# Nanobody variants against a thioredoxin domain

A tryptophan sits in a loop just ahead of the paired cysteines of the target, a thioredoxin domain-containing protein. The nanobody mutants below face this site, and each is compared with the baseline, the best design so far. All structures and binding changes are computational predictions, not experimental observations.

Target: MVSLKESLGKITIVDFWASWCGPCRAENPNMVALYKDFHSKGLNIIGVSLDKDAAKWKEAIAKDKLVWTQVSHLKYWDEPIAAQYQVQVIPAPFILDASGKLIAKDLKGEALRAKIAELLSK

Starting nanobody: QLQLVESGGGLVQAGGSLRLSCTASGSTWIMGWFRQGPGKEREFVASIDDSGRDTYYVDSVKGRFTISRDNAKNTLYLQMNSLKSEDTAVYYCAADTETRDNIRAHWGKGTRVTVSS

Predicted complex (target, then binder):
């Protein structure tokens, strides 16, 4: 199993997505804005992709400007990190504390931003 | 709830052919086949987009397997030729449904393929 420990911030979003996932691509601009606003305040994001084609995965990263850590085993729905988190629906953001403990999941848009701002205001 | 029912598995001699089918209870987007061999983790085999034209295969089956779909019948197919003992597995149909907010995977219960040498 792949450990994400080295990529944890004060607060970390583990974002399960894929280049072929329209709803994921629609949320990506919000993730970019969130990262821009909160990274210096302790937010990390880890993108875990359920892609099967490396070229399409890397093209989507570049096009959507996903500048944070990106990982994928290119195994589509059999992605081992996704299996570890029991993910069968994407997008699937998981919010972790600095020790890797799950705080919240499945927040998007303004609800996600509000939660991140709350967690980092302390 | 979307249901996926596979059929067409069975016992076949090495070098033989078999055709798998999967009927979906409703409309789907991307569909695909996965397989789990004895003592192995499930692995991706092939996928096909909603139009039926964009296909993708894992290297070990390229040139031997052909994925196709008939959208009028909500049915996915896998034509398996030149079968090898390593193709022995339970084959699972998978299908994606898309809403405005997300994409969800759905899985069939599988059909067993045994390739004898």
């Amino acid at each position: 199993m792949v450990s994400l420990k080295e990529s944890l911030g004060k607060i970390t979003i583990v974002d399960f997505w894929a280049s072929w996932c329209g709803p994921c691509r629609a949320e990506n601009p919000n993730m970019v804005a969130l990262y821009k606003d909160f990274h210096s305040k302790g937010l990390n994001i880890i993108g875990v992709s359920l892609d099967k084609d490396a070229a399409k995965w890397k093209e989507a990263i570049a096009k959507d400007k996903l500048v944070w850590t990106q990982v994928s085993h290119l195994k589509y729905w059999d992605e081992p990190i996704a299996a570890q988190y029991q993910v069968q629906v994407i997008p699937a953001p998981f919010i972790l504390d600095a020790s890797g403990k799950l705080i919240a999941k499945d927040l998007k848009g303004e609800a996600l931003r509000a939660k991140i701002a709350e967690l980092l205001s302390k | 709830q979307l249901q996926l029912v596979e059929s067409g598995g069975g016992l076949v001699q090495a070098g033989g052919s078999l055709r798998l089918s999967c009927t979906a209870s409703g409309s789907t987007w991307i569909m695909g086949w996965f397989r789990q061999g004895p003592g192995k983790e499930r692995e991706f085999v092939a996928s096909i987009d909603d139009s039926g034209r964009d296909t993708y295969y894992v290297d070990s089956v390229k040139g031997r397997f052909t994925i196709s779909r008939d959208n009028a019948k909500n049915t996915l197919y896998l034509q398996m030729n030149s079968l090898k003992s390593e193709d022995t597995a339970v084959y699972y149909c998978a299908a994606d449904t898309e809403t405005r907010d997300n994409i969800r995977a759905h899985w069939g219960k599988g059909t067993r393929v045994t390739v004898s040498s």

## 1. p.Ile103Val

Binder Ile103, in the third binding loop, rests against target Trp20, Cys21 and Pro23 and shares a backbone hydrogen bond with target Ile90. What does shortening it to valine do?

Result: The replacement is predicted to be advantageous and enters the baseline. Valine keeps the same contacts, so they do not explain the gain; it may simply fit more comfortably.

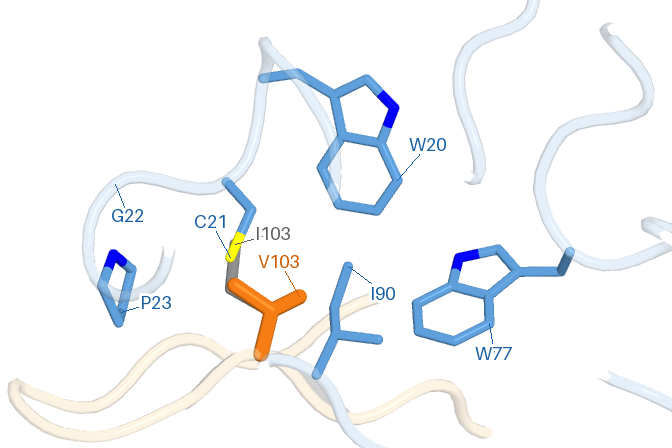
p.Ile103Val (old side chain gray, new orange) with target residues in blue, including Trp20, Cys21, Pro23 and Ile90. Here and below, any dashes link polar atoms that lie close in one sampled model; the text follows the consensus of the predictions, so the two can differ.

## 2. p.Arg104Tyr

Binder Arg104 lies against Val89 in a target loop. Can tyrosine take its place?

Result: This mutant is a far poorer predicted binder and is set aside. It cannot be placed reliably on the target. Perhaps a rigid ring cannot substitute for a flexible, charged chain.

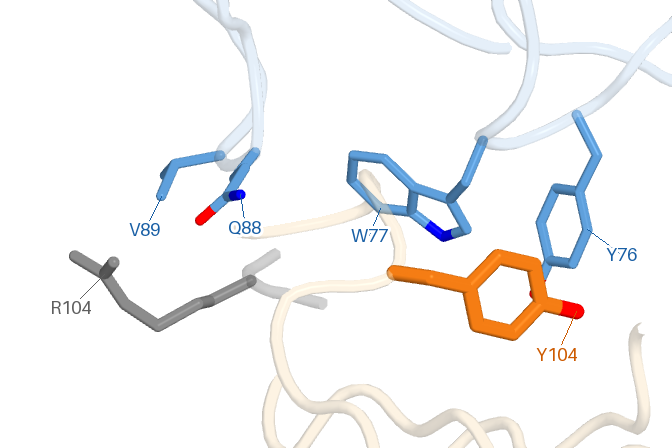
p.Arg104Tyr overlaid on the baseline pose, near target Trp77, Gln88 and Val89.

## 3. p.Thr99Leu

Binder Thr99 only grazes Pro23 in a target helix. How does the larger leucine fare?

Result: Leucine is predicted to be damaging, so threonine stays. The contact remains marginal and offers no explanation.

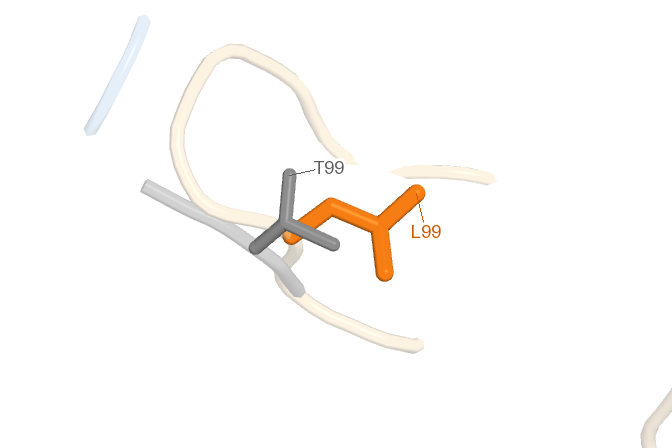
p.Thr99Leu, with no target residue near enough to draw.

## 4. p.Ile30Val and p.Asp96Gly

Binder Ile30 touches target Trp20, while binder Asp96 hydrogen-bonds to target Tyr76 and Trp77 and rests against the latter. What if both shrink?

Result: Predicted binding falls sharply, and neither replacement is kept. No dependable pose emerges. Glycine cannot make aspartate's side-chain hydrogen bonds, a plausible cause, although the two effects are not separated.

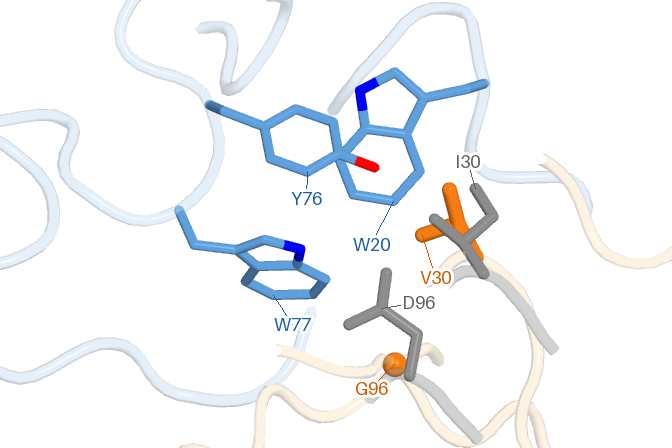
p.Ile30Val and p.Asp96Gly with target Trp20, Tyr76 and Trp77.

## 5. p.Trp29Tyr and p.Arg100Glu

Binder Trp29, in the first binding loop, leans on target Trp20; binder Arg100 just brushes target Pro23. What follows from a smaller ring and a reversed charge?

Result: The mutant is a better predicted binder, and both replacements join the baseline. Binder Tyr29 still meets target Trp20 and adds a hydrogen bond to its backbone, while binder Glu100 stays peripheral. The new bond may help, but so may the change in charge.

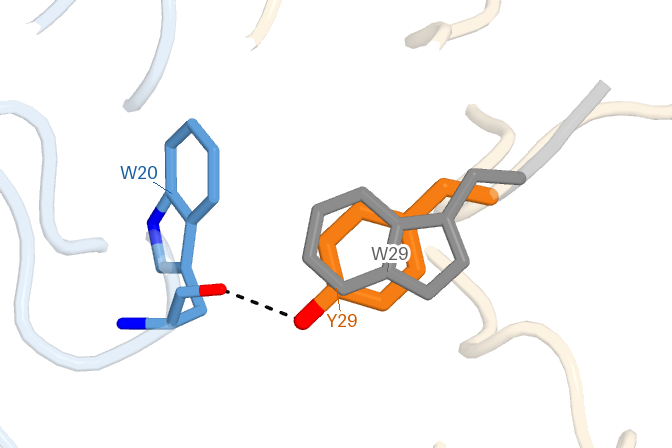
p.Trp29Tyr beside target Trp20.

## 6. p.Asn102Ile

Binder Asn102 sits against target Val89. How does a hydrophobic isoleucine do here?

Result: It is predicted to be severely damaging, and the baseline stands. Binder Ile102 contacts target Val71 and His73 instead, and the salt bridge from binder Asp101 to target Lys108 disappears. This suggests that the loop has settled on a different surface.

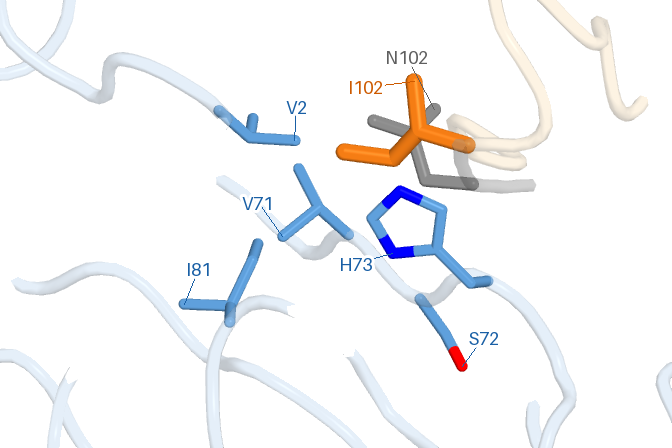
p.Asn102Ile, with the baseline binder overlaid on the new pose, near target Val71, Ser72 and His73.

## 7. p.Glu100Trp and p.Asp101Tyr

Binder Glu100 skims target Pro23, and binder Asp101 forms a salt bridge with target Lys108. What happens when both acids become aromatic?

Result: The pair makes a much poorer predicted binder and is dropped. Binder Trp100 hardly reaches target Pro23, and binder Tyr101 has a backbone hydrogen bond to target Lys108 in place of the salt bridge. Losing the charge pair probably contributes.

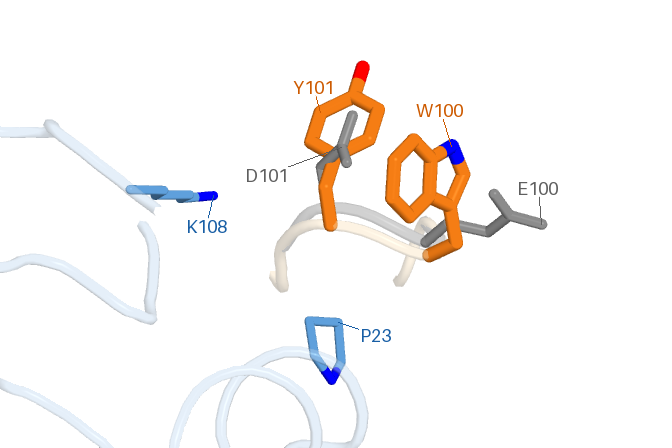
p.Glu100Trp and p.Asp101Tyr with target Pro23 and Lys108.

## 8. p.Asp101Tyr

What if only binder Asp101, the partner of target Lys108, becomes tyrosine?

Result: Alone, the replacement is still predicted to be highly damaging, so aspartate remains. The pose is uncertain, but the outcome suggests that a small, negative side chain matters opposite the lysine.

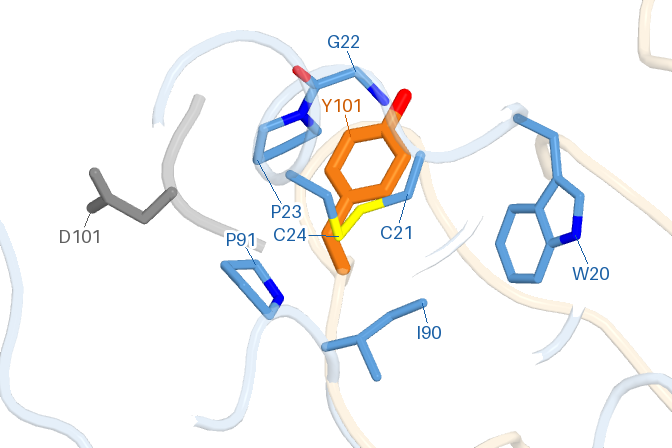
p.Asp101Tyr overlaid on the baseline pose, near target Pro23, Cys24, Ile90 and Pro91.

## 9. p.Val103Leu

Binder Val103 nestles against target Trp20, Cys21 and Pro23, its backbone bonded to that of target Ile90. Where does leucine rank?

Result: Leucine gives a far poorer predicted binder and is not adopted. No trustworthy pose is found. Valine and isoleucine both branch next to the backbone, whereas leucine branches farther out, so shape probably matters beyond hydrophobicity.

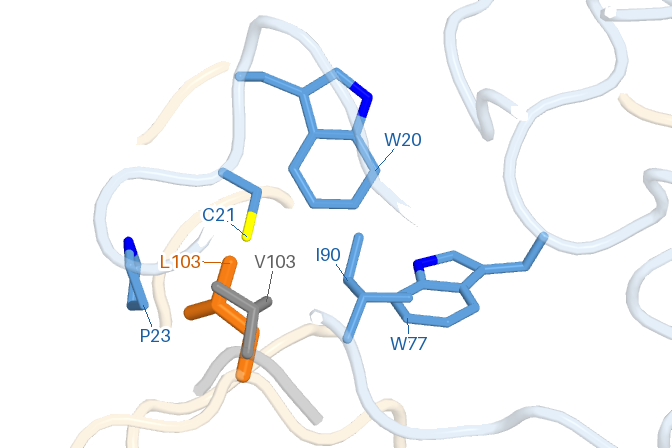
p.Val103Leu overlaid on the baseline pose, among target Trp20, Cys21, Pro23 and Ile90.

## 10. p.Asp101Val and p.Arg104Leu

Binder Asp101 pairs with target Lys108, and binder Arg104 touches target Val89. What comes of making both hydrophobic?

Result: Together they are predicted to be very damaging, leaving the baseline unchanged. The binder's placement is unresolved. Valine cannot form the salt bridge, though either replacement could account for the loss.

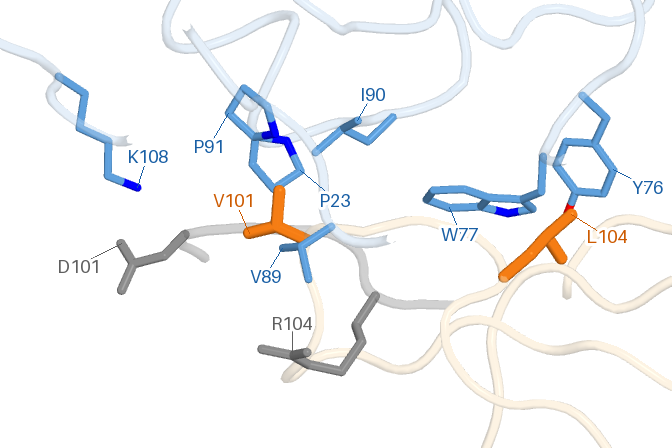
p.Asp101Val and p.Arg104Leu overlaid on the baseline pose, near target Val89, Ile90 and Lys108.

## 11. p.Ala105Tyr

Binder Ala105 abuts target Trp77 and makes a backbone-to-backbone hydrogen bond with target Gln88. What does adding a ring do?

Result: Computed binding is much weaker, and alanine is retained. Tyrosine preserves the local contacts, but binder Trp107 leaves target Trp77 and binder Asp101 loses its bridge to target Lys108. The extra bulk may push its neighbours out of position.

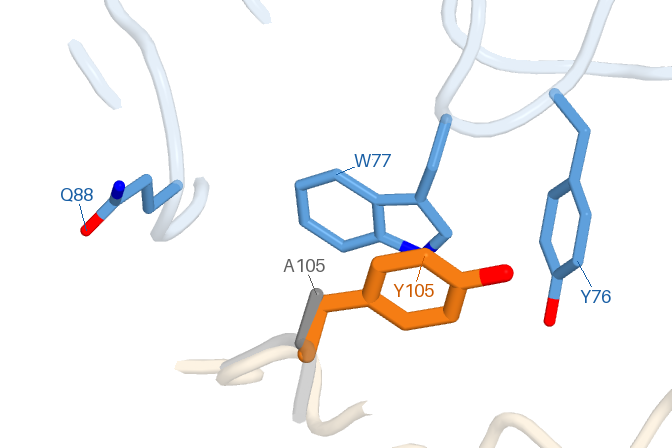
p.Ala105Tyr with target Tyr76, Trp77 and Gln88.

## 12. p.Asp54Tyr

Binder Asp54, in the second binding loop, forms a salt bridge with Lys56 in a target helix. How does tyrosine compare?

Result: The replacement is predicted to be tolerated, ranking about level with the baseline, which is kept. Tyrosine finds no lasting target contact. The bridge apparently adds little, as is common for charge pairs exposed to water.

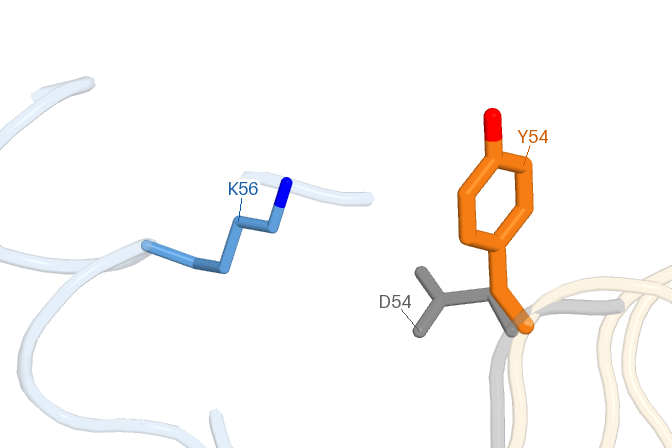
p.Asp54Tyr beside target Lys56.

## 13. p.Ser47Asn and p.Asp101Lys

Binder Ser47 touches target Lys52, and binder Asp101 bridges to target Lys108. What is the effect of enlarging the first and reversing the charge of the second?

Result: This much poorer predicted binder is discarded. The pose shifts: binder Asn47 meets target Tyr76, binder Lys101 merely grazes target Pro23, and binder Tyr56 loses its hydrogen bond to the target Lys52 backbone. Repulsion from target Lys108 is a likely factor, though asparagine may share the blame.

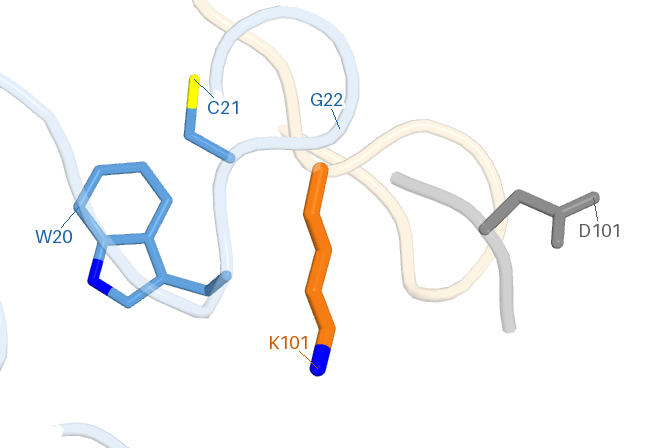
p.Asp101Lys, with the baseline binder overlaid on the new pose, near target Trp20, Cys21 and Gly22.

## 14. p.Tyr56Asn and p.Asn102Leu

Binder Tyr56 lies against target Lys52 and Asp53, hydrogen-bonding to the lysine's backbone; binder Asn102 meets target Val89. How do asparagine and leucine serve in their places?

Result: The combination is predicted to be strongly damaging and goes no further. Without a reliable pose, the cause is open. The lost ring may matter, and leucine may share isoleucine's difficulty at binder position 102.

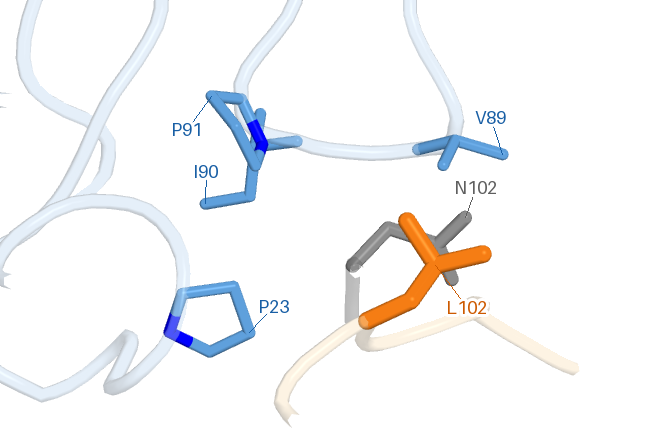
p.Asn102Leu overlaid on the baseline pose, near target Pro23, Val89 and Pro91.

## 15. p.Arg104Leu

Binder Arg104 rests on the hydrophobic target Val89. What does leucine do by itself?

Result: Predicted binding drops steeply, so arginine stays. The complex has no convincing arrangement. Since tyrosine also fares badly, arginine's charge or reach may be what counts.

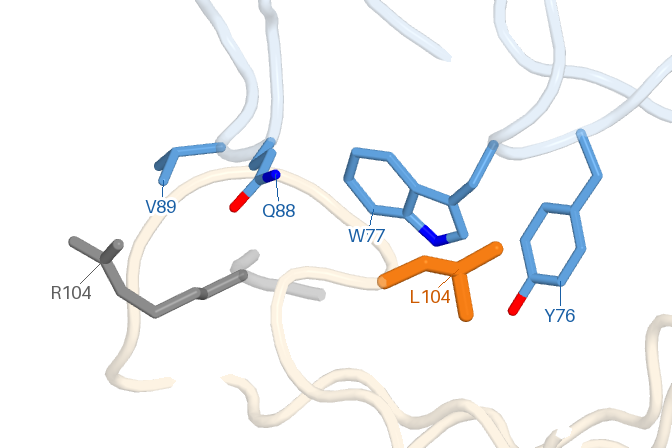
p.Arg104Leu overlaid on the baseline pose, near target Trp77, Gln88 and Val89.

## 16. p.Tyr29Met and p.Val103Ser

Binder Tyr29 touches and hydrogen-bonds to target Trp20. Binder Val103 covers target Trp20, Cys21 and Pro23 and pairs with the target Ile90 backbone. What do methionine and serine bring?

Result: They yield a far poorer predicted binder, and the baseline holds. Methionine has no stable contact, and serine keeps only the backbone bond. Binder Phe44 and Trp107 part from target Tyr76 and Trp77, respectively. Binder Asp96 now touches target Trp20 and binder Glu98 hydrogen-bonds to the target Gly22 backbone, but these gains seem unable to offset the lost packing.

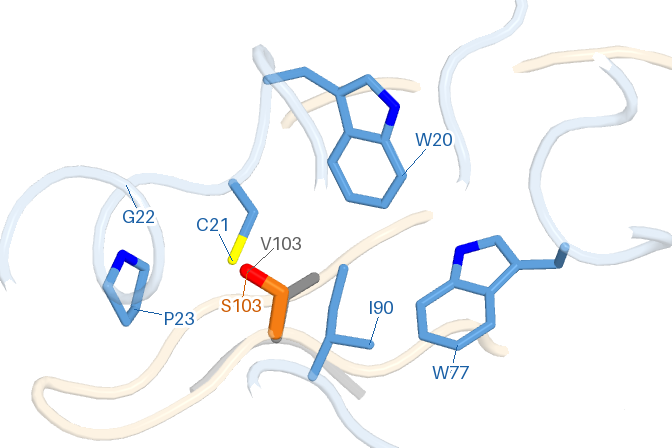
p.Val103Ser among target Trp20, Cys21, Pro23 and Ile90.

## 17. p.Arg104Ile

Can isoleucine, branched next to the backbone, stand in for binder Arg104 against target Val89?

Result: It is predicted to be severely damaging and is not carried forward. The pose is again undetermined. Arginine seems to supply something, perhaps charge or flexibility, that its contact with valine does not reveal.

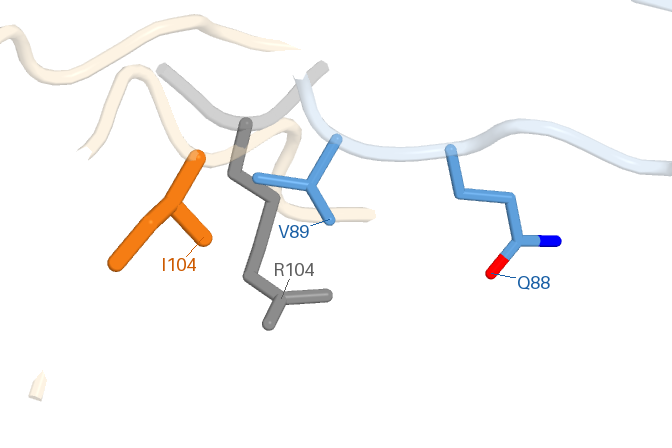
p.Arg104Ile with target Gln88 and Val89.

## 18. p.Asn102Ala and p.Val103Leu

Binder Asn102 touches target Val89, while binder Val103 meets target Trp20, Cys21, Pro23 and the Ile90 backbone. What if the first shrinks as the second grows?

Result: The mutant is a much poorer predicted binder, and the baseline is kept. No clear pose forms. Leucine alone already causes a large predicted loss, which alanine does not repair.

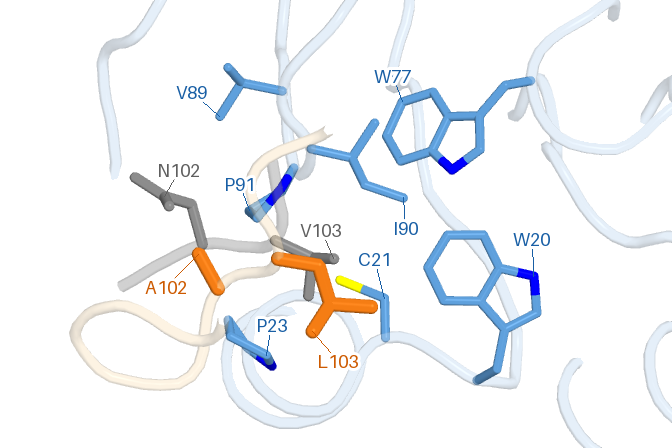
p.Asn102Ala and p.Val103Leu overlaid on the baseline pose, near target Trp20, Pro23, Val89 and Ile90.

## The overall ranking and its lessons

The best design is mutant 5, carrying p.Trp29Tyr, p.Arg100Glu and p.Ile103Val. It is a far better predicted binder than the start, with a confidently modelled interface.

Final nanobody: QLQLVESGGGLVQAGGSLRLSCTASGSTYIMGWFRQGPGKEREFVASIDDSGRDTYYVDSVKGRFTISRDNAKNTLYLQMNSLKSEDTAVYYCAADTETEDNVRAHWGKGTRVTVSS

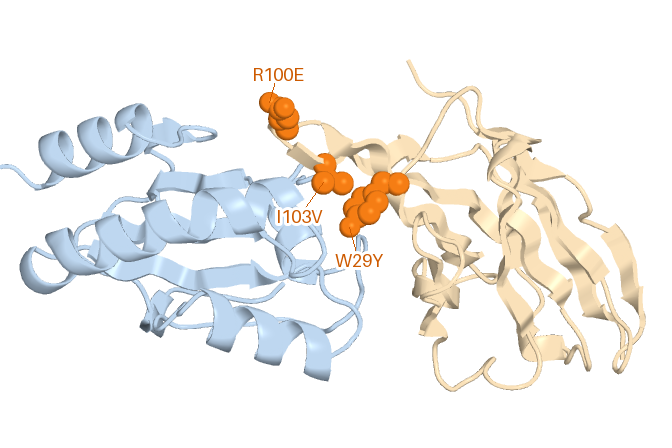
The final complex, with the target pale blue, the binder pale orange and side chains that differ from the start as orange spheres.

The predictions favor an interface built around binder positions 101 to 105: an aspartate facing target Lys108, an asparagine beside target Val89, a compact valine against target Trp20, Cys21 and Pro23, an arginine over target Val89, and a small alanine at target Trp77. Backbone hydrogen bonds to target Gln88 and Ile90 align this stretch.

Around it, they favor binder Tyr29 on target Trp20, binder Asp96 bonding to target Tyr76 and Trp77, and binder Tyr56 on target Lys52, although that evidence comes only from paired replacements. The salt bridge from binder Asp54 appears dispensable.

On the binder, the predictions argue against leucine at 99 or 103, loss of the acid at 101, hydrophobic substitutes at 102 or 104, and a bulky ring at 105.